# Substitutions in an antibody Fv modelled against HdeA

The target was the acid stress chaperone HdeA from Gammaproteobacteria.

Target sequence: MKKLTLALFISGFALSAQASEYPAKCKELIDLTFEAAELQPEIKAQLGMTKEEMLKVSEDAWKTMSDADKQSALAGCKAAAEQQKQVVEALKAQKK

Starting Fv, numbered sequentially along each chain: VH: EVQLVESGGGLVQPGKSLKLSCEASGFINYFSTMHWVRQAPGRGLESVAYINQTGSIKKYADAVKGRFTVSRDNAKNLLFLQMNILKSEDTAMYYCARLQGRFGYWGQGTMVTVSS VL: DIQMTQSPSSLPASLGDRVTINCQASQDIGYFLNWYQQKPGKAPKLLIYYANKLGDGVPSRFSGSGSGRDSSFTISSLESEDIGSYYCQQLRSLPGTFGPGTKLEIK

Modelled complex:
Amino acid sequence: MKKLTLALFISGFALSAQASEYPAKCKELIDLTFEAAELQPEIKAQLGMTKEEMLKVSEDAWKTMSDADKQSALAGCKAAAEQQKQVVEALKAQKK
Amino acid sequence: EVQLVESGGGLVQPGKSLKLSCEASGFINYFSTMHWVRQAPGRGLESVAYINQTGSIKKYADAVKGRFTVSRDNAKNLLFLQMNILKSEDTAMYYCARLQGRFGYWGQGTMVTVSS
Amino acid sequence: DIQMTQSPSSLPASLGDRVTINCQASQDIGYFLNWYQQKPGKAPKLLIYYANKLGDGVPSRFSGSGSGRDSSFTISSLESEDIGSYYCQQLRSLPGTFGPGTKLEIK
């Protein structure tokens, strides 16, 4: 057996494992959403789900998504996280 | 308590279009995947459409692909179902639903009748 | 699409009976399965989520079990308020598909 074949197999494993993680931007969106809800007690009461429950459901769903759906979800998370940052900042400014 | 209210149903001729709305009390844009589910008179439940929390993922039953479009406006807590090229087999009560986690919320439904 | 079947389609039962409804998927759905009750003229109500977890406010006489392709729903002791139709729904492949339903009738 050639040494080159074994080395290529190991490299393929490392690359594959990295692609399966729930994106940091999607986690950031969840954090920002719950931060905004903490600043709005009436909205918090209507969420019906804890942040921990939302994270677990979202991470489990991510594991079953196709590559195309993962790309779409990530793009949605990036855009929504940017918007939610502005919402949180506006809510904090109003507390004074 | 979360409350979902559908509207926009009615009697419509085949080939025409109709847009359904679903309004949630409070904000739902933070956390909820949403579903449209229909039930023909005397029949079982049938999934129509799914939309994820941000609206970046939309999925449809085969019977409605290319004809129906789901969308959401999270700032206004609204969910929509645009129904084009309606057929008699689309006659049903249409529900919006949040089916994620331990809280299952359903609206009361809005009736769509497709008849000549 | 993942096809779902239910058995039985109609189930006459007596008060106090243990009632079991079965649901089968055409593919492995893991634990991505819900059970709903629909009373006549009403919207559906969630009973069981993630195959075996009780929905909020749902009485403990209701339970779910199973995973993969075979799941079941049980009422440990039937009460008169349990009249209605029962549906399973898979949520592994979206937009989840429902079973055809089971009509529970009290004798």
């Amino acid at each position: 057996m050639k040494k080159l074949t074994l080395a290529l197999f190991i490299s393929g494993f490392a690359l594959s494992a990295q692609a399966s993680e729930y994106p940091a931007k999607c986690k950031e969106l969840i954090d920002l959403t719950f931060e905004a809800a903490e600043l709005q007690p009436e909205i918090k009461a209507q969420l019906g789900m804890t942040k921990e429950e939302m994270l677990k459901v979202s991470e489990d769903a991510w594991k079953t998504m196709s590559d195309a759906d993962k790309q779409s979800a990530l793009a949605g998370c990036k855009a929504a996280a940017e918007q939610q940052k502005q919402v949180v900042e506006a809510l904090k400014a109003q507390k004074k | 308590e979360v409350q979902l209210v559908e509207s926009g149903g009615g009697l419509v001729q085949p080939g025409k279009s109709l847009k359904l709305s679903c309004e949630a009390s409070g904000f739902i844009n933070y956390f909820s995947t949403m579903h449209w589910v229909r039930q023909a008179p005397g029949r079982g439940l049938e999934s129509v459409a799914y939309i994820n929390q941000t609206g970046s993922i939309k999925k449809y039953a085969d019977a409605v692909k290319g004809r129906f479009t789901v969308s959401r406006d999270n700032a206004k807590n609204l969910l929509f179902l645009q129904m084009n090229i309606l057929k008699s087999e689309d006659t049903a009560m249409y529900y919006c639903a949040r089916l994620q986690g331990r809280f299952g919320y359903w609206g009361q439904g809005t009736m769509v009748t497709v008849s000549s | 699409d993942i096809q779902m079947t239910q058995s039985p389609s109609s189930l006459p039962a007596s008060l106090g009976d243990r009632v079991t409804i079965n649901c089968q998927a055409s593919q492995d759905i893991g634990y991505f399965l819900n059970w709903y009750q629909q009373k006549p003229g009403k919207a559906p109500k969630l009973l069981i989520y993630y195959a075996n977890k009780l929905g909020d406010g749902v009485p403990s006489r209701f339970s779910g079990s199973g995973s993969g392709r075979d799941s079941s729903f049980t009422i440990s002791s039937l009460e008169s308020e349990d009249i209605g139709s029962y549906y399973c729904q898979q949520l592994r492949s979206l937009p989840g598909t429902f079973g055809p339903g089971t009509k529970l009738e009290i004798k």

All structures and binding effects described here were computed, not measured.

## Trial 1: VH T54->I/S56->V

In CDR-H2, VH T54 rested on target G76, and VH S56 hydrogen-bonded to the backbone of target S72. With T54->I/S56->V, predicted engagement was severely impaired relative to the starting design, which remained the running best. No reliable bound arrangement emerged. Both substitutions replaced a hydroxyl-bearing side chain with a branched hydrocarbon, so lost hydrogen bonding or crowding against the helix may have been responsible.

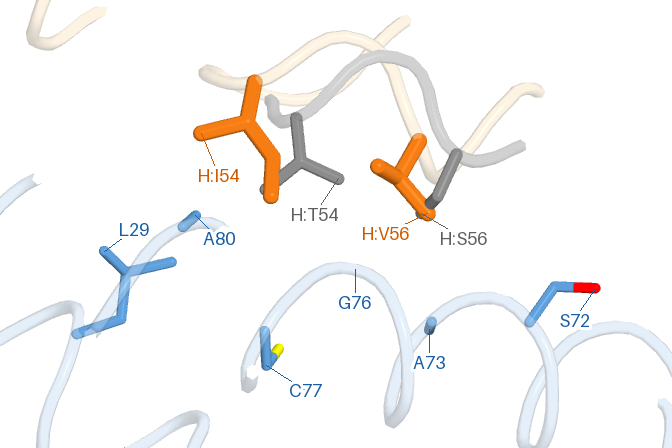
VH T54->I/S56->V near target S72, G76 and A80, with old side chains in gray, new ones in orange and target residues in blue. The close-ups each come from a single predicted structure, whose polar contacts are dashed; only those that persist from model to model count as bonds in the text.

## Trial 2: VH Y30->N/R102->Y

VH Y30 in CDR-H1 lay against target Q84, while VH R102 in CDR-H3 formed a salt bridge with target E53. After Y30->N/R102->Y, the complex was predicted to form much less readily, and the pair was discarded. The Fv could not be placed with confidence. Removing an aromatic surface and a charge pair together plausibly weakened two separate footholds.

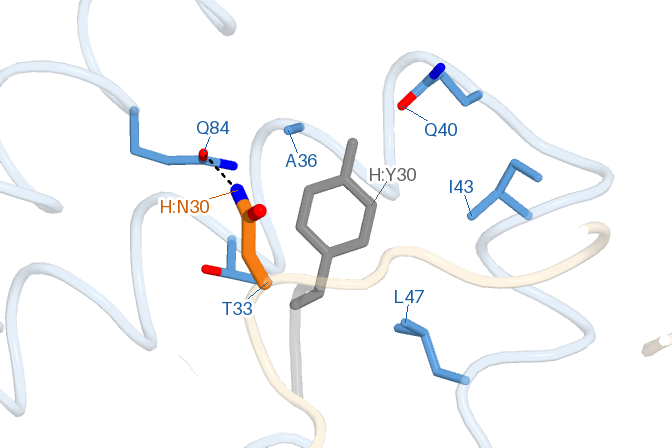
VH Y30->N near target T33, I43 and Q84.

## Trial 3: VH T54->P/R102->F

This trial altered VH T54, which touched target G76, and VH R102, the partner of target E53. For T54->P/R102->F, computed affinity fell far below that of the running best, which was retained. The bound geometry was uncertain. Proline may have distorted CDR-H2, and phenylalanine cannot pair with a carboxylate as arginine does, but their effects were not separable.

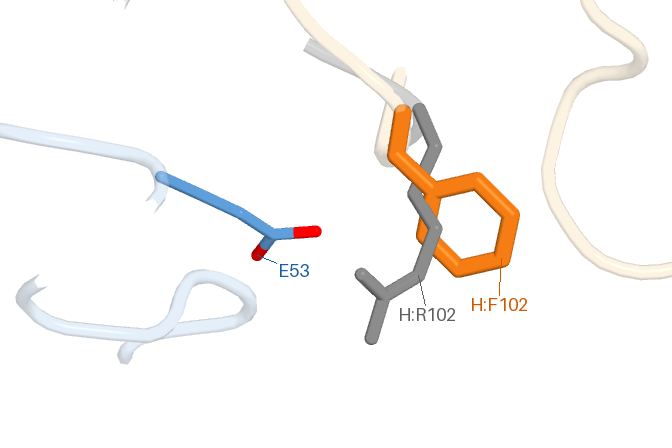
VH R102->F beside target E53, with the variant overlaid on the earlier design's pose.

## Trial 4: VH R102->L

Here VH R102, salt-bridged to target E53, was changed alone. R102->L left the Fv a weaker predicted binder and was not kept. Leucine made no lasting contact with the target, although VH Y30 gained packing on target A80 and a hydrogen bond to target Q83. The result suggested that arginine supplied a useful polar interaction in this pose, which a shorter hydrocarbon could not replace.

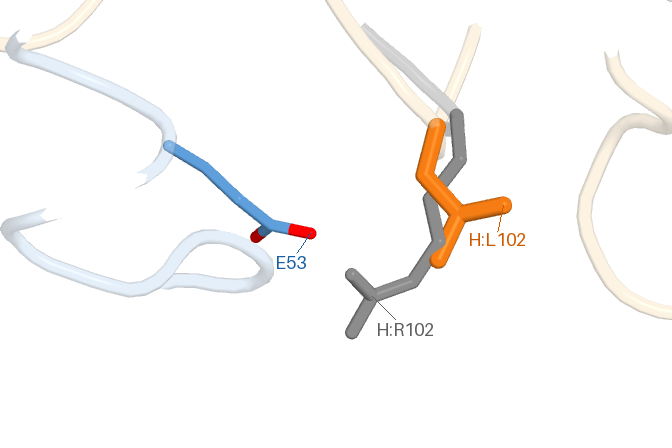
VH R102->L beside target E53.

## Trial 5: VH G101->D/R102->N

In CDR-H3, VH G101 grazed target M49, next to the bridge between VH R102 and target E53. With G101->D/R102->N, modelled engagement was greatly impaired, and the running best stood. No dependable pose was obtained. Exchanging a positive charge for a negative one near target E53 may have caused repulsion, and losing glycine may have restricted the loop.

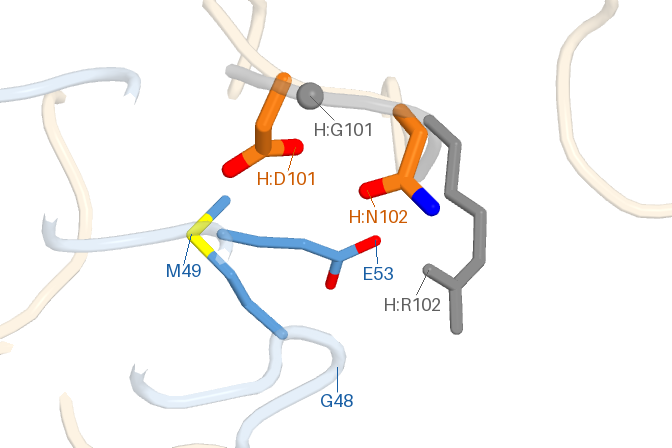
VH G101->D/R102->N near target G48, M49 and E53, with the variant overlaid on the earlier design's pose.

## Trial 6: VL R92->Q

VL R92 in CDR-L3 packed against target T64. After R92->Q, the complex was expected to form about as readily as before, so arginine was retained. Glutamine maintained the contact, and VH Y30 again picked up target A80 and Q83. This site apparently needed a side chain long enough to reach the threonine, with little dependence on charge.

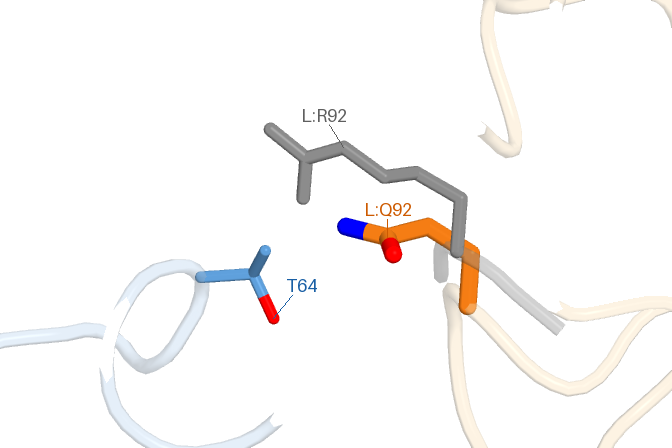
VL R92->Q beside target T64.

## Trial 7: VH K59->A/VL F32->Q

VH K59 in CDR-H2 formed a salt bridge with target D69, and VL F32 in CDR-L1 leaned on target T64. For the variant carrying both substitutions, predicted affinity decreased sharply, and neither was adopted. Its position on the target was unresolved. Alanine cannot sustain the charge pair and glutamine lacks the ring's nonpolar face, so either loss could have contributed.

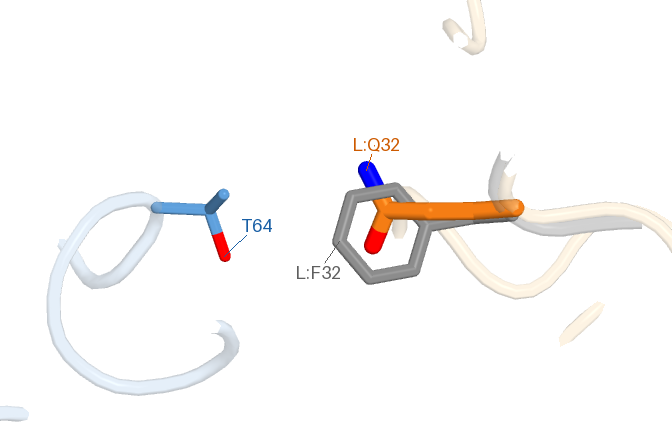
VL F32->Q beside target T64, with the variant overlaid on the earlier design's pose.

## Trial 8: VH G26->H/T54->L

The backbone of VH G26 in CDR-H1 hydrogen-bonded to target Q46, and VH T54 sat on target G76. G26->H/T54->L made the Fv a weaker binder in the model and was set aside. Histidine only brushed target Q46, leucine packed on target A80 instead of G76, and VH I57 lost target M65. New contacts between VH R102 and target G48, and between VL Y50 and target V57, evidently did not compensate. The larger side chains may have displaced loops that fitted closely with small residues.

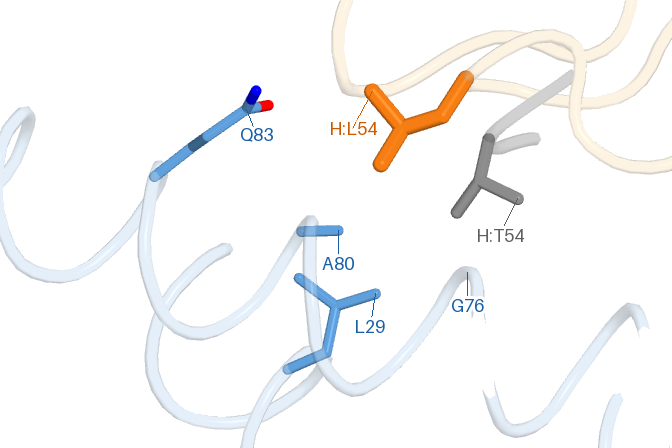
VH T54->L near target G76, A80 and Q83.

## Trial 9: VH S56->Y/F103->K

VH S56 hydrogen-bonded to the backbone of target S72, while VH F103 in CDR-H3 contacted target G48. With S56->Y/F103->K, predicted engagement was enhanced, and this variant became the running best. Tyrosine covered target A75 and G76, and lysine lay along target Q46 and G48. VH R102 gained hydrogen bonds to the backbone of target G48, and VH Y30 gained one to target Q83. Alanine and glycine leave a shallow helical surface that probably suited a flat ring, although the lysine may also have contributed.

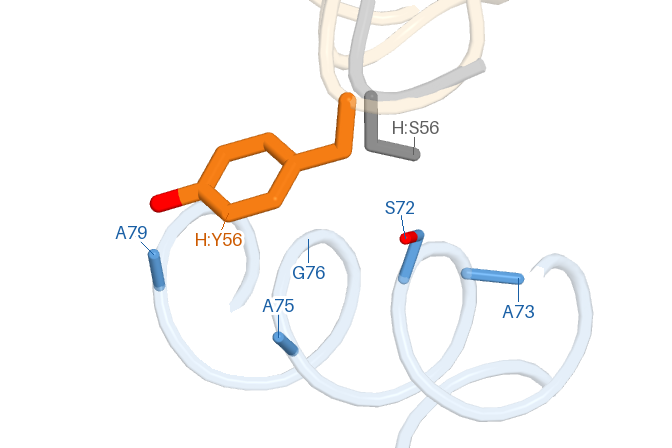
VH S56->Y near target S72, A75, G76 and A79.

## Trial 10: VH N29->P/F31->V

In CDR-H1 of the new running best, the VH N29 backbone hydrogen-bonded to target Q84, and VH F31 packed against target T33, L47 and M54. After N29->P/F31->V, the complex was predicted to form less readily, and the pair was dropped. Proline only skimmed target T33 and Q84, and valine no longer reached target M54, though VH R102 regained its bridge to target E53. The lost backbone bond and the shorter hydrophobic side chain were both plausible causes.

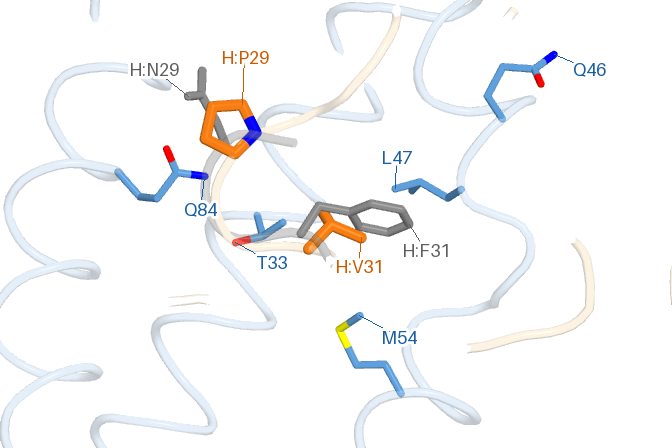
VH N29->P/F31->V near target T33, L47, M54 and Q84.

## Trial 11: VL Y50->V

VL Y50 in CDR-L2 hydrogen-bonded to target D60. For Y50->V, computed affinity increased relative to the running best, and the substitution was carried forward. Valine had no persistent target contact, but VL Y31 now packed against target D60 and hydrogen-bonded to it, while VH Y30 lost its bond to target Q83. Removing one bulky ring may have let the nearby tyrosine approach the aspartate more favorably.

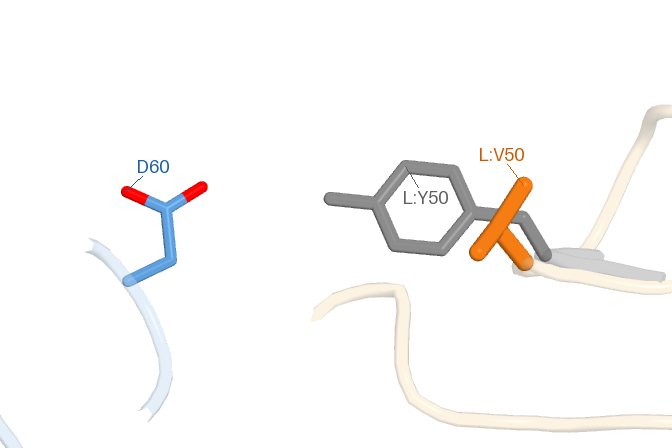
VL Y50->V beside target D60.

## Trial 12: VH F31->H/Y56->S

VH F31 contacted target T33 and L47, and VH Y56 covered target A75 and G76. F31->H/Y56->S left the Fv a much weaker predicted binder, so the running best was unchanged. Both new residues made only marginal contact. VH T54 gained target A80, but links from VH R98 to target Q46, VL F32 to target A61 and VL K53 to target E53 disappeared. Smaller, more polar residues at two largely nonpolar patches probably loosened the wider interface.

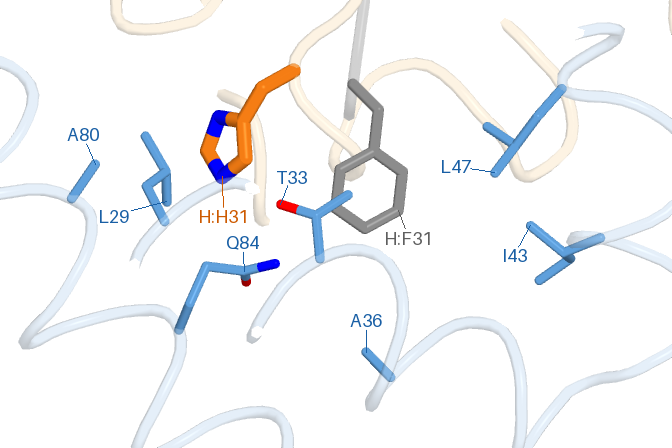
VH F31->H near target L29, T33 and L47.

## Trial 13: VH F31->I/R102->N

VH F31 packed on target T33 and L47, while VH R102 now engaged target G48, rather than E53, through packing and hydrogen bonds. With F31->I/R102->N, engagement was predicted to be roughly preserved, and the running best was kept. Isoleucine touched target T33, F34, L47 and M54, and asparagine retained the packing and the backbone-to-backbone bond with target G48. VH Y105 replaced VH R98 in bonding to the target Q46 backbone, and VH Y30 lost target Q84. Isoleucine seemed an adequate hydrophobic filler, and arginine may have mattered less once position 102 relied on its main chain, although opposing effects could have cancelled.

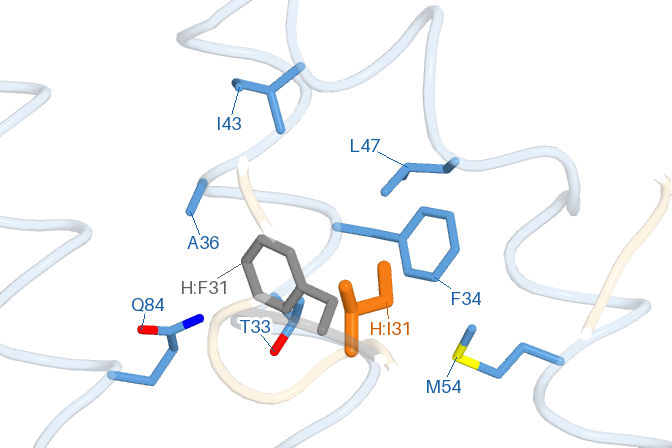
VH F31->I near target T33, F34, L47 and M54.

## Trial 14: VH Y56->S/VL K53->N

VH Y56 lay over target A75 and G76, and VL K53 in CDR-L2 formed a salt bridge with target E53. After both substitutions, the complex was expected to form far less readily, and neither was retained. Serine recovered its original bond to the target S72 backbone, while asparagine made no stable contact. That bond apparently could not offset the combined loss of ring packing and a charge pair.

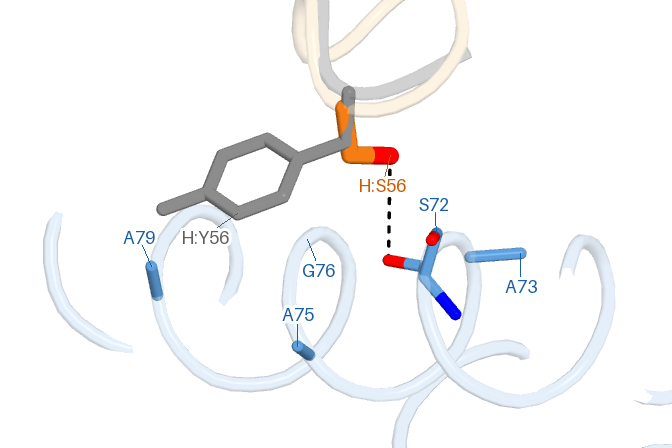
VH Y56->S near target S72, A75 and G76.

## Trial 15: VH M34->S/Q100->N

VH M34 in CDR-H1 had no sustained target contact, and VH Q100 in CDR-H3 packed on target M49. For M34->S/Q100->N, predicted affinity increased, giving a new running best. Serine remained out of contact, whereas asparagine hydrogen-bonded to the target Q46 backbone. VH R102 and K103 gained bonds to the backbones of target L47 and A45, respectively, and VH Y30 regained target Q83. VH R98 lost its bonds to target Q46 and L47. The shorter amide may have seated CDR-H3 better along the target backbone, but an indirect effect of serine could not be excluded.

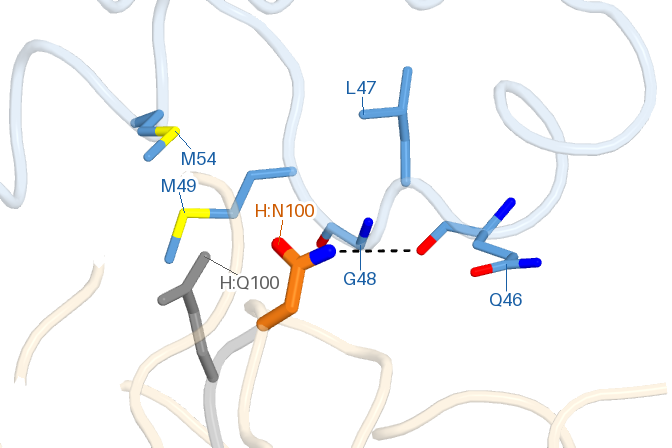
VH Q100->N near target Q46, L47, G48 and M49.

## Final design and target preferences

The overall best design carried VH M34->S/S56->Y/Q100->N/F103->K and VL Y50->V. Its interface was modelled with confidence, and its predicted binding was far better than that of the starting Fv.

Final sequences: VH: EVQLVESGGGLVQPGKSLKLSCEASGFINYFSTSHWVRQAPGRGLESVAYINQTGYIKKYADAVKGRFTVSRDNAKNLLFLQMNILKSEDTAMYYCARLNGRKGYWGQGTMVTVSS VL: DIQMTQSPSSLPASLGDRVTINCQASQDIGYFLNWYQQKPGKAPKLLIYVANKLGDGVPSRFSGSGSGRDSSFTISSLESEDIGSYYCQQLRSLPGTFGPGTKLEIK

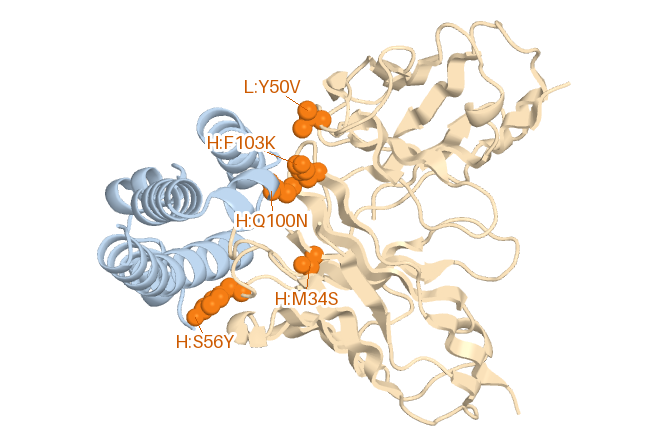
The final complex, with the target in pale blue, the Fv in pale orange and side chains that differ from the start as orange spheres.

The predictions favored a sizeable hydrophobic residue at VH 31 against target T33, F34, A37, L47 and M54, and tyrosine at VH 56 over target A75, G76 and A79. They also favored polar residues at VH 100, 102 and 103, bonding to the backbone of target A45 through G48. VH K59 and VL K53 supplied positive charges for target D69 and E53, while VH Y30 and VL Y31 offered hydrogen bonds to target Q83 and D60. Valine was preferred to tyrosine at VL 50, and VL 92 accepted arginine or glutamine.

The predictions disfavored hydrophobic replacements at VH 54 and 102, valine or histidine at VH 31, a return to serine at VH 56, added negative charge in CDR-H3, and removal of either salt-bridging lysine. Only the preferences at VH 102, VL 50 and VL 92 were tested with single substitutions, so the others remained inferences from paired changes and modelled contacts.